An antibody Fv against a calcium-binding protein, one change at a time

An arginine stood out at this site on the target, a calcium-binding protein (possibly one domain of it). Its long, charged side chain followed a run of hydrophobic residues, offering a binder both a charge to pair with and a carbon stem to lean on.

Target sequence: MAKSPQNKEAEYEKMLEEATVDCYGEEEEFLGVLCALEDNLKFPFDAIVLVRPVKIVGVDAKKSSLRAGIVMKARIDGCAKEQSAAVFMVDVADKGSENEKWLEWAKWWGRR

Starting antibody Fv: VH: QVQLQQSGAELVRPGTSVKISCKASGYTSDEYVSGWVKQRPGHGLEWIGDIVSVSGTTNYNEKFKGKATLTADTSSSTAYMQLSSLTSEDSAVYFCATLIDLEFYWGQGTTLTVSS VL: DIQMTQSSSSFSVSLGDRTTITCKASEDIGNRLAWFQQKPGNAPRLLISGASNLYTGVPSRFSGSGSGKDYTLSITSLQTEDVATYYCQQYYKLPDTFGGGTKLEIK

Modelled complex:
């Protein structure tokens, strides 16, 4: 059964609490969220960006900031170059996976 | 600025082949994904297939297997579509749509007329 | 193949009105749906991906919604430049397929 919006919200709040233990202020909270993503996403994983399959190969910590939001590193299948994709552009291919959960959590956090 | 320039309109006889090109300019890269779309009056849009430039990997709509052959030349940033065994059903406008740096660019279209 | 049906082939609407264009898939496509705008003599232009995500540079009067098999493009405060044909496209399963198009005209 699909989770209700209230159950998903509560789960996401718990994930945020765990990611931001001992964080003080917006900057530390942001870094906590980034660390949680880097620790829990399993790279590489398949996704779709702008109707095209890509591999998501990491978080782009250099380009991620409070102002820019969370930025992912993406690679078009068959290509070697890494490109930047805002997290909200990333549609995880494997629905129901742990990677999808964490990416949707990141999007939820960015919308708050 | 990035532009896609398609080859010019073609008027050809049934049973022949044609090769349509789509050249990217204003950006120097050997990595792109070029898709191709057919548009006939009254028939809307049909996806033909796409190609990844560096690997040569293709995906075709089954309807166009044997009709269309997609290739790419990374040194010239040009994608090609060859259409073979042409019939009047192949008369259409053909568009390339190329993904470069996670942005879409469209060619201006190439009109193909197959007449007896 | 997944069939995409746009039940209305054309609408006539007044400037400033709100209009909606519908698209139905033959099976659940998991919000892997795009909307394109095409004006006569031009290439198609991506408006929306993922059923509801506006592409860069698209005016906010465009919005997308829906899930499963049923999807909607909404245009509020219709402008003269919105006169075009609108296509939906699924990218859930190859081959990618388009709806038949809906032509929007001004009364």
């Amino acid at each position: 059964m699909a989770k209700s919006p209230q159950n998903k919200e509560a789960e996401y709040e718990k994930m945020l609490e765990e990611a931001t233990v001992d964080c003080y202020g917006e900057e530390e909270e942001f870094l906590g969220v980034l660390c949680a993503l880097e620790d829990n996403l399993k790279f590489p994983f398949d996704a779709i960006v702008l109707v095209r399959p890509v591999k998501i190969v990491g978080v782009d910590a250099k380009k991620s900031s409070l102002r820019a939001g969370i930025v992912m590193k993406a690679r078009i299948d068959g290509c070697a170059k890494e490109q930047s994709a805002a997290v909200f552009m990333v549609d995880v291919a494997d629905k129901g996976s742990e990677n999808e959960k964490w990416l949707e959590w990141a999007k939820w956090w960015g919308r708050r | 600025q990035v532009q896609l320039q398609q080859s010019g309109a073609e008027l050809v006889r049934p049973g022949t082949s044609v090769k349509i090109s789509c050249k990217a300019s204003g950006y120097t890269s050997d990595e792109y994904v070029s898709g191709w779309v057919k548009q006939r009056p009254g028939h809307g849009l049909e996806w033909i297939g796409d190609i990844v430039s560096v690997s040569g990997t293709t995906n075709y709509n089954e309807k166009f297997k044997g009709k269309a052959t997609l290739t790419a030349d990374t040194s010239s940033s040009t994608a090609y579509m060859q259409l073979s065994s042409l019939t009047s059903e192949d008369s259409a406008v053909y568009f390339c749509a190329t993904l470069i740096d996670l942005e879409f660019y469209w060619g201006q279209g190439t009109t193909l007329t197959v007449s007896s | 193949d997944i069939q995409m049906t746009q039940s209305s082939s054309s609408f006539s609407v007044s400037l400033g009105d709100r209009t909606t264009i519908t698209c139905k898939a033959s099976e659940d496509i998991g919000n892997r749906l795009a909307w394109f705008q095409q004006k006569p003599g031009n290439a198609p232009r991506l408006l929306i991906s993922g059923a509801s995500n506006l592409y860069t540079g698209v005016p906010s009067r465009f919005s997308g919604s829906g899930s499963g098999k049923d999807y909607t493009l909404s245009i509020t405060s219709l402008q003269t430049e919105d006169v075009a044909t609108y296509y939906c496209q699924q990218y859930y399963k190859l081959p990618d397929t388009f709806g038949g198009g809906t032509k929007l005209e001004i009364k």

All structures and binding outcomes here were computed by a model, and none was measured. HC and LC mark the antibody's heavy and light chains, each numbered sequentially, and residues without a prefix belong to the target.

At the start, HC V33, HC D50 and HC L99 surrounded that arginine, R52, with HC D50 forming a salt bridge. HC F104 and LC Y55 covered neighbouring L50, HC E31 met the loop around K81, and LC R32 paired with D91. Each trial was compared with the reference, the best design up to that point.

Trial 1 made the change HC E31Y, and predicted affinity fell sharply. The CDR-H1 glutamate had rested against C79 and K81 and hydrogen-bonded to the backbone of A80 and K81. The tyrosine variant could not be placed reliably, but a bulky, neutral ring was presumably a poor substitute for that carboxylate.

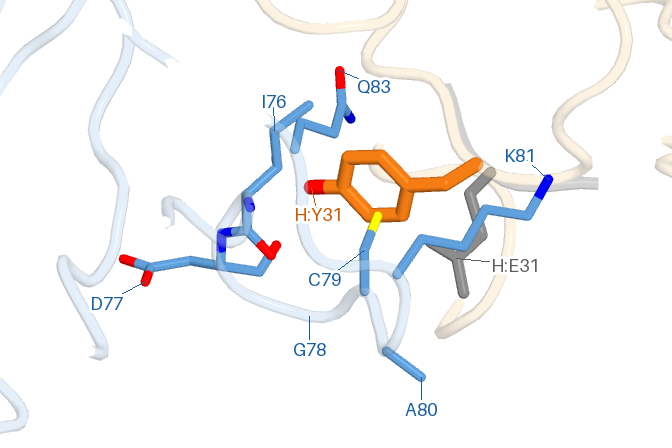
HC E31Y on the earlier design's pose near C79, A80 and K81, with the old side chain gray, the new one orange and target residues blue. Throughout, dashed lines are the polar contacts of just the one model drawn; the description keeps to bonds found in a majority of the models.

With HC D101H in trial 2, predicted affinity rose. This CDR-H3 position had made a backbone hydrogen bond to Q83, whereas the histidine only grazed it. Elsewhere, HC D30 gained a salt bridge to K81, so the benefit may have been indirect. The variant became the reference.

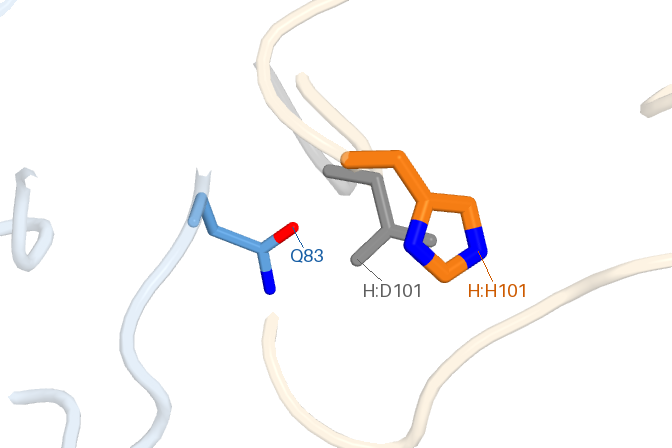
HC D101H beside Q83.

HC V52I, in trial 3, lowered predicted affinity. Both side chains lay against G78 from CDR-H2, so the extra carbon found no new partner. A hydrogen bond from LC N53 to the F88 backbone disappeared, perhaps reflecting a small shift in pose.

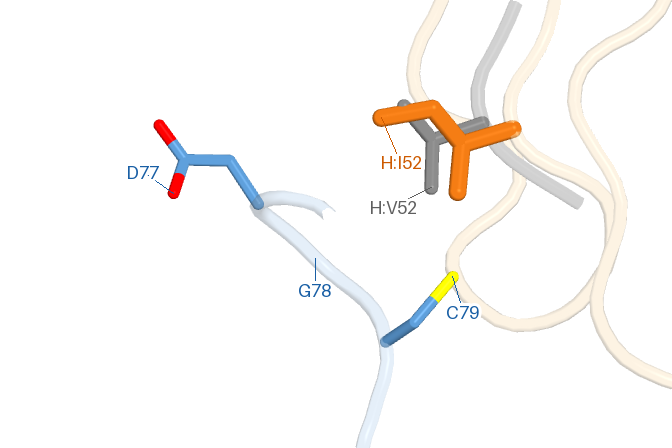
HC V52I with D77, G78 and C79.

Trial 4 tried HC L99E, and predicted affinity dropped steeply. The CDR-H3 leucine had packed against L50 and R52, and the glutamate variant gave no trustworthy pose. An acid near arginine can look attractive, but here it probably put a charge where nonpolar contact was needed.

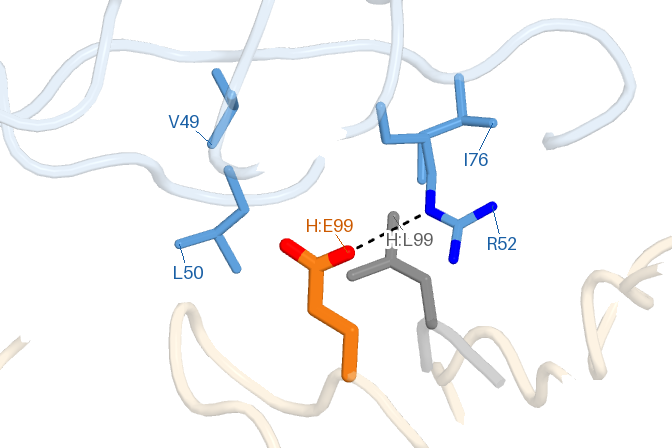
HC L99E with V49, L50, R52 and I76.

HC V54Q brought a large fall in predicted affinity in trial 5. Valine had brushed G78 and C79, glutamine brushed only G78, and the LC N53 bond to F88 was again lost. Such small differences did not explain the size of the fall.

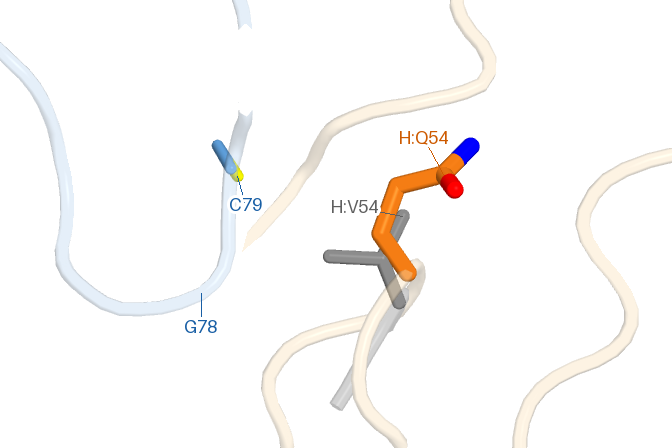
HC V54Q beside G78 and C79.

Trial 6 introduced LC R32Y, and predicted affinity fell. The CDR-L1 arginine had contacted I48, formed a salt bridge with D91 and hydrogen-bonded to the V92 backbone, but sat near the like charge of K95. Tyrosine kept the V92 bond and lay against I48, D91 and K95, while HC E31 lost its packing on A80. Removing the repulsion apparently did not repay the cost of this swap.

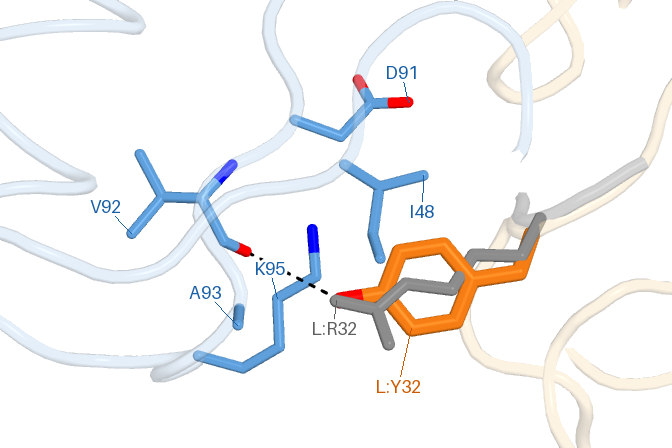
LC R32Y among I48, D91, V92 and K95.

In trial 7, LC R32M raised predicted affinity. Methionine packed against I48, D91 and K95 without arginine's polar bonds or its repulsion. LC Y91 now touched and hydrogen-bonded to D91, and the HC A97 backbone bonded to R52, although the HC D50 salt bridge and HC E31's packing on A80 were lost. Since tyrosine had also removed the charge, methionine's slim, flexible shape probably mattered too. This became the reference.

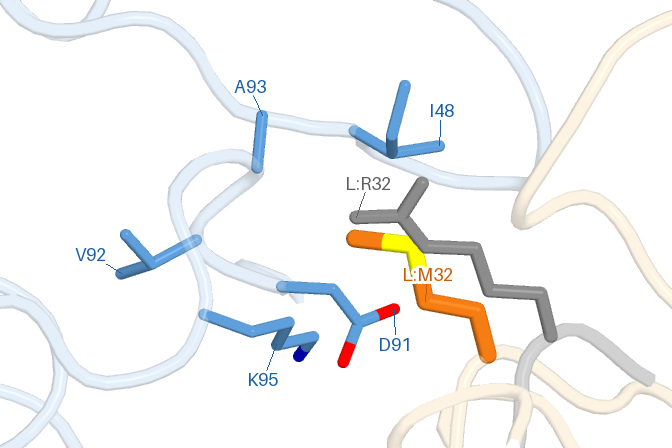
LC R32M among I48, D91, V92 and K95.

Predicted affinity fell heavily when trial 8 made HC E31V. Valine touched C79 and Q83 but could not reproduce glutamate's hydrogen bonds to A80 and K81. The HC D50 salt bridge returned and packing on I76 and V49 increased, without making up the difference.

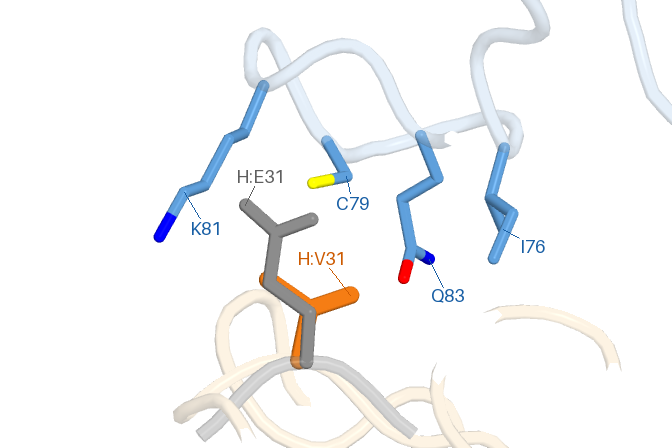
HC E31V near I76, C79, K81 and Q83, with the old binder laid onto the new pose.

HC E31R, in trial 9, also sent predicted affinity far down. No dependable pose emerged. Arginine would bring positive charge toward K81 and, like tyrosine and valine, lacked the carboxylate that seemed to hold this loop.

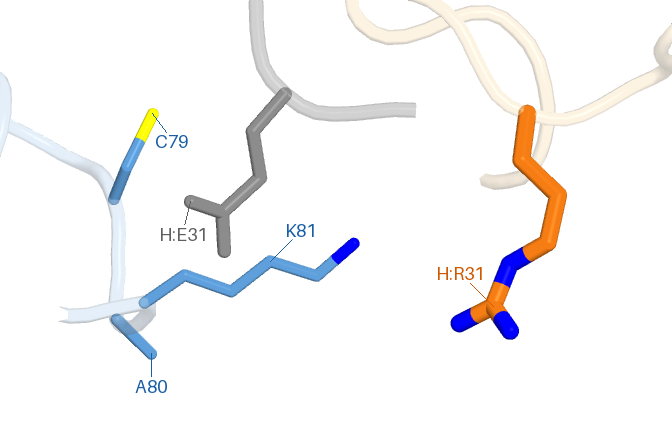
HC E31R on the earlier design's pose near C79, A80 and K81.

Trial 10 made HC F104L, and predicted affinity rose. The CDR-H3 phenylalanine had covered L50 and V51, whereas leucine lay against R52. HC D50 gained contact with P53, while HC D30 lost its salt bridge and LC M32 left I48. The smaller side chain may have let the heavy chain settle better around R52 and P53. The change was carried into the reference.

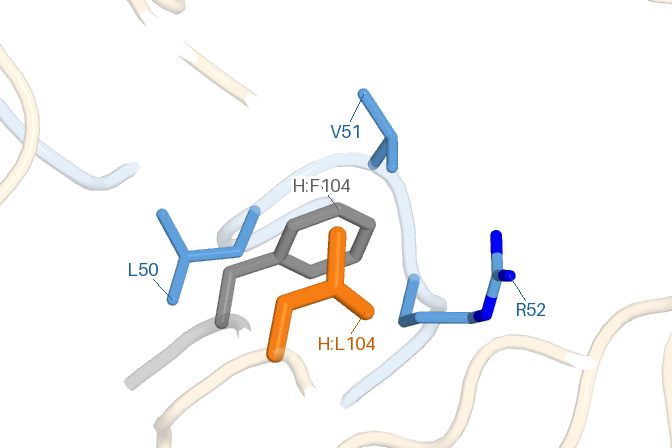
HC F104L with L50, V51 and R52.

With HC L102F in trial 11, predicted affinity fell a long way. Leucine had rested on Q83 and A85 from CDR-H3, and the ring additionally reached V49, V54, A74, I76, S84 and M89. The HC D30 and HC D50 salt bridges returned, but HC V33 and HC D50 lost their packing on P53, and HC V54 gave way to HC S55 at G78. The ring probably gained its contacts by displacing its neighbours.

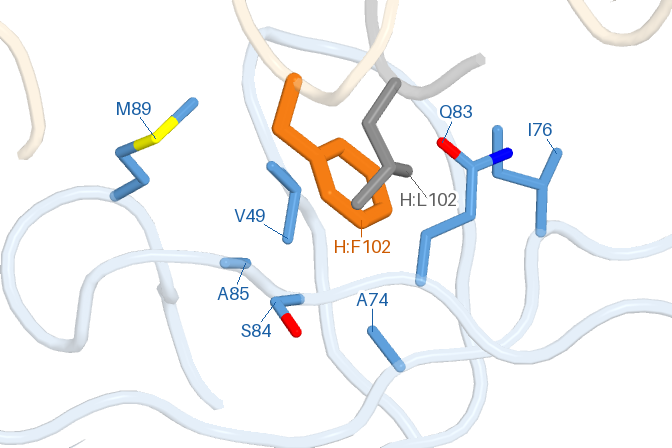
HC L102F among V49, A74, I76, Q83, A85 and M89.

Trial 12 repeated HC E31V on the newer reference, and predicted affinity again plunged. Valine kept only C79, losing the backbone bonds to A80 and K81. Packing on P53 also went, and the restored HC D50 salt bridge did not compensate. The need for glutamate seemed to persist across backgrounds.

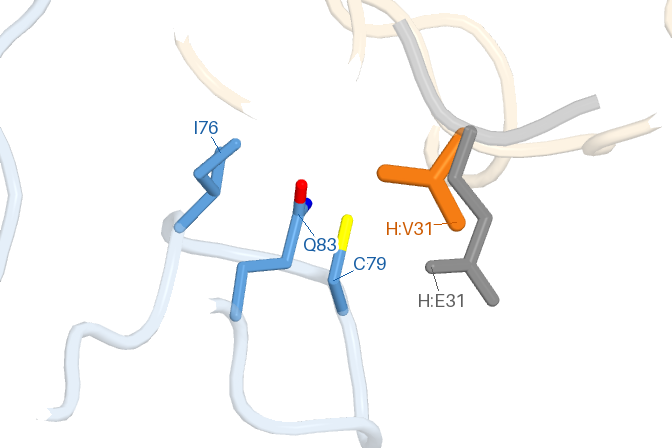
HC E31V near I76, C79 and Q83, with the old binder laid onto the new pose.

HC N59Q cut predicted affinity severely in trial 13. The CDR-H2 asparagine had skimmed P53, the longer glutamine skimmed R52, and LC M32 regained I48. These contacts offered no clear explanation.

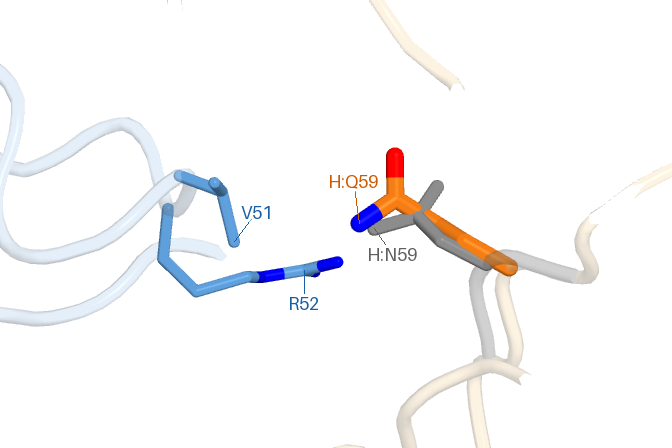
HC N59Q near V51 and R52, with the old binder laid onto the new pose.

In trial 14, HC S55H lowered predicted affinity. Serine had made only glancing contact with D77 and G78, while histidine packed on G78 and hydrogen-bonded to its backbone. LC M32 regained I48, but HC V54 lost G78 and HC D50 lost P53. The new bond in CDR-H2 seemed to cost more in packing than it returned.

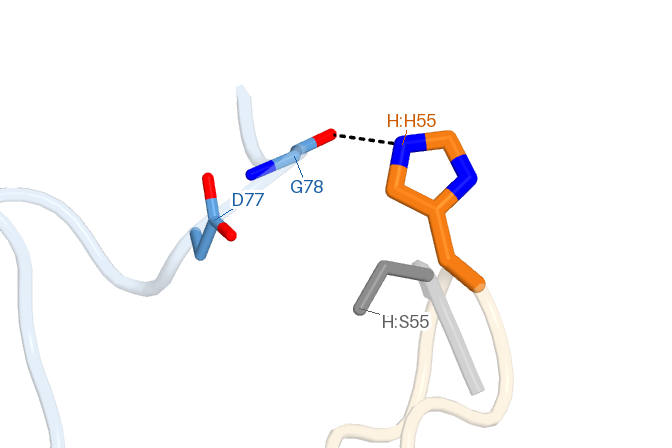
HC S55H beside D77 and G78.

Trial 15 made the reversion LC M32R, and predicted affinity fell steeply. Methionine had lain against D91 and K95. Arginine reached I48, restored the D91 salt bridge and bonded to the backbone of V92 and A93, but again approached the charge of K95. Both heavy-chain salt bridges returned, while packing on P53 and G78 was lost. As in trial 7, the richer polar network was not the favored arrangement.

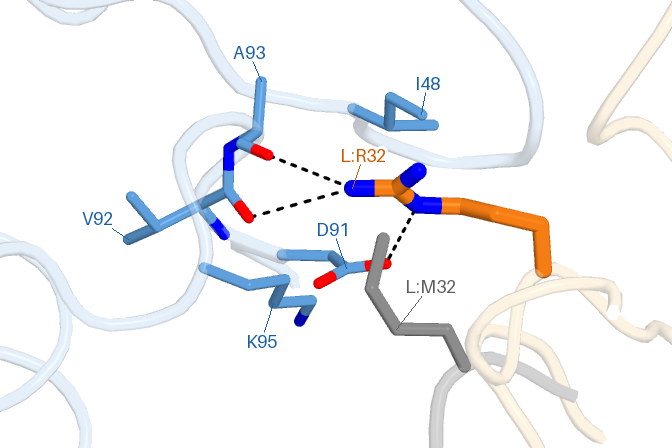
LC M32R among I48, D91, V92, A93 and K95.

A large drop in predicted affinity followed LC G50R in trial 16. The CDR-L2 glycine had sat just within reach of D91, and the arginine variant had no reliable pose. Despite the nearby acid, there may have been no room for a long side chain.

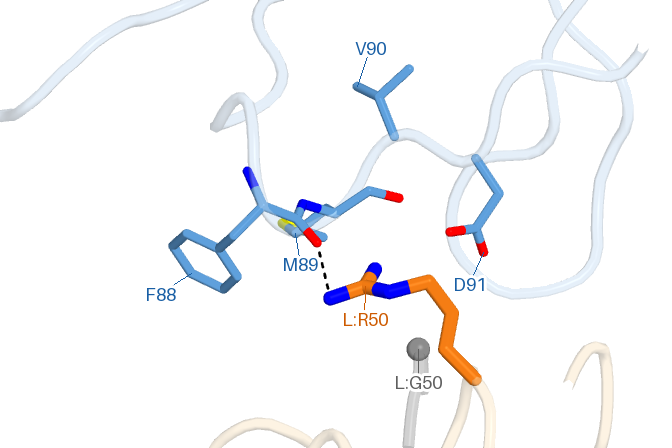
LC G50R with F88, M89, V90 and D91.

HC S34K, in trial 17, reduced predicted affinity greatly. The CDR-H1 serine had lightly touched R52, while lysine found no lasting target partner. The HC D50 salt bridge returned, but packing on P53 and G78 was lost. A long, charged residue may have disturbed the support beneath neighbouring HC V33.

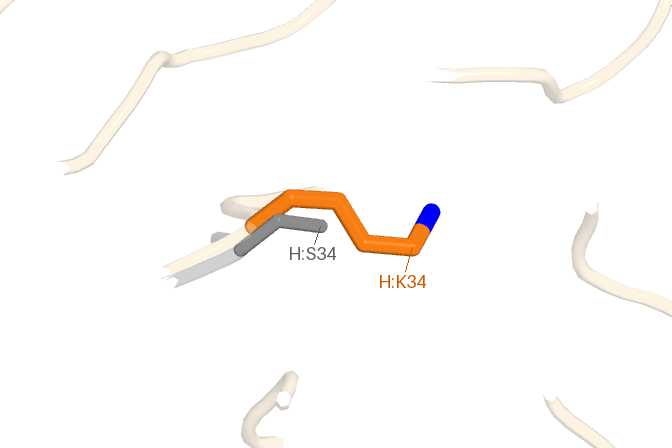
HC S34K, with the old binder laid onto the new pose and no target residue close enough to draw.

The best design overall came from trial 10 and carried HC D101H, LC R32M and HC F104L. Its predicted affinity was far above that of the start, and its interface was modelled with confidence.

Final design: VH: QVQLQQSGAELVRPGTSVKISCKASGYTSDEYVSGWVKQRPGHGLEWIGDIVSVSGTTNYNEKFKGKATLTADTSSSTAYMQLSSLTSEDSAVYFCATLIHLELYWGQGTTLTVSS VL: DIQMTQSSSSFSVSLGDRTTITCKASEDIGNMLAWFQQKPGNAPRLLISGASNLYTGVPSRFSGSGSGKDYTLSITSLQTEDVATYYCQQYYKLPDTFGGGTKLEIK

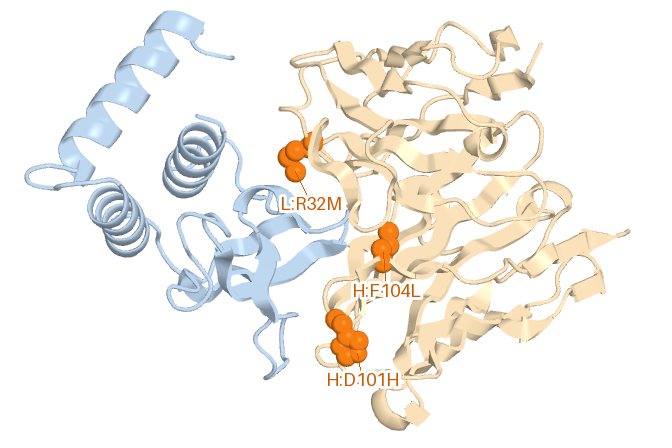
The whole final complex, with the target pale blue, the binder pale orange and side chains that differ from the start as orange spheres.

For this target, the predictions favored largely nonpolar packing along L50 to P53. HC V33, HC L99 and HC L104 surrounded R52, the HC A97 backbone hydrogen-bonded to it, and LC L46 and LC Y55 covered L50. The loop at A80 and K81 called for glutamate at HC 31. Around D91 and K95, the preferred combination was flexible, neutral methionine at LC 32, with LC Y91 supplying the hydrogen bond to D91. Histidine was favored over aspartate at HC 101, and leucine over phenylalanine at HC 102 and HC 104.

The predictions argued against enlarging the CDR-H2 residues at HC 52, 54, 55 and 59, and against putting the tested charges at HC 99, HC 34 or LC 50. They also gave little reason to chase salt bridges or extra contacts at the expense of packing on P53 and G78.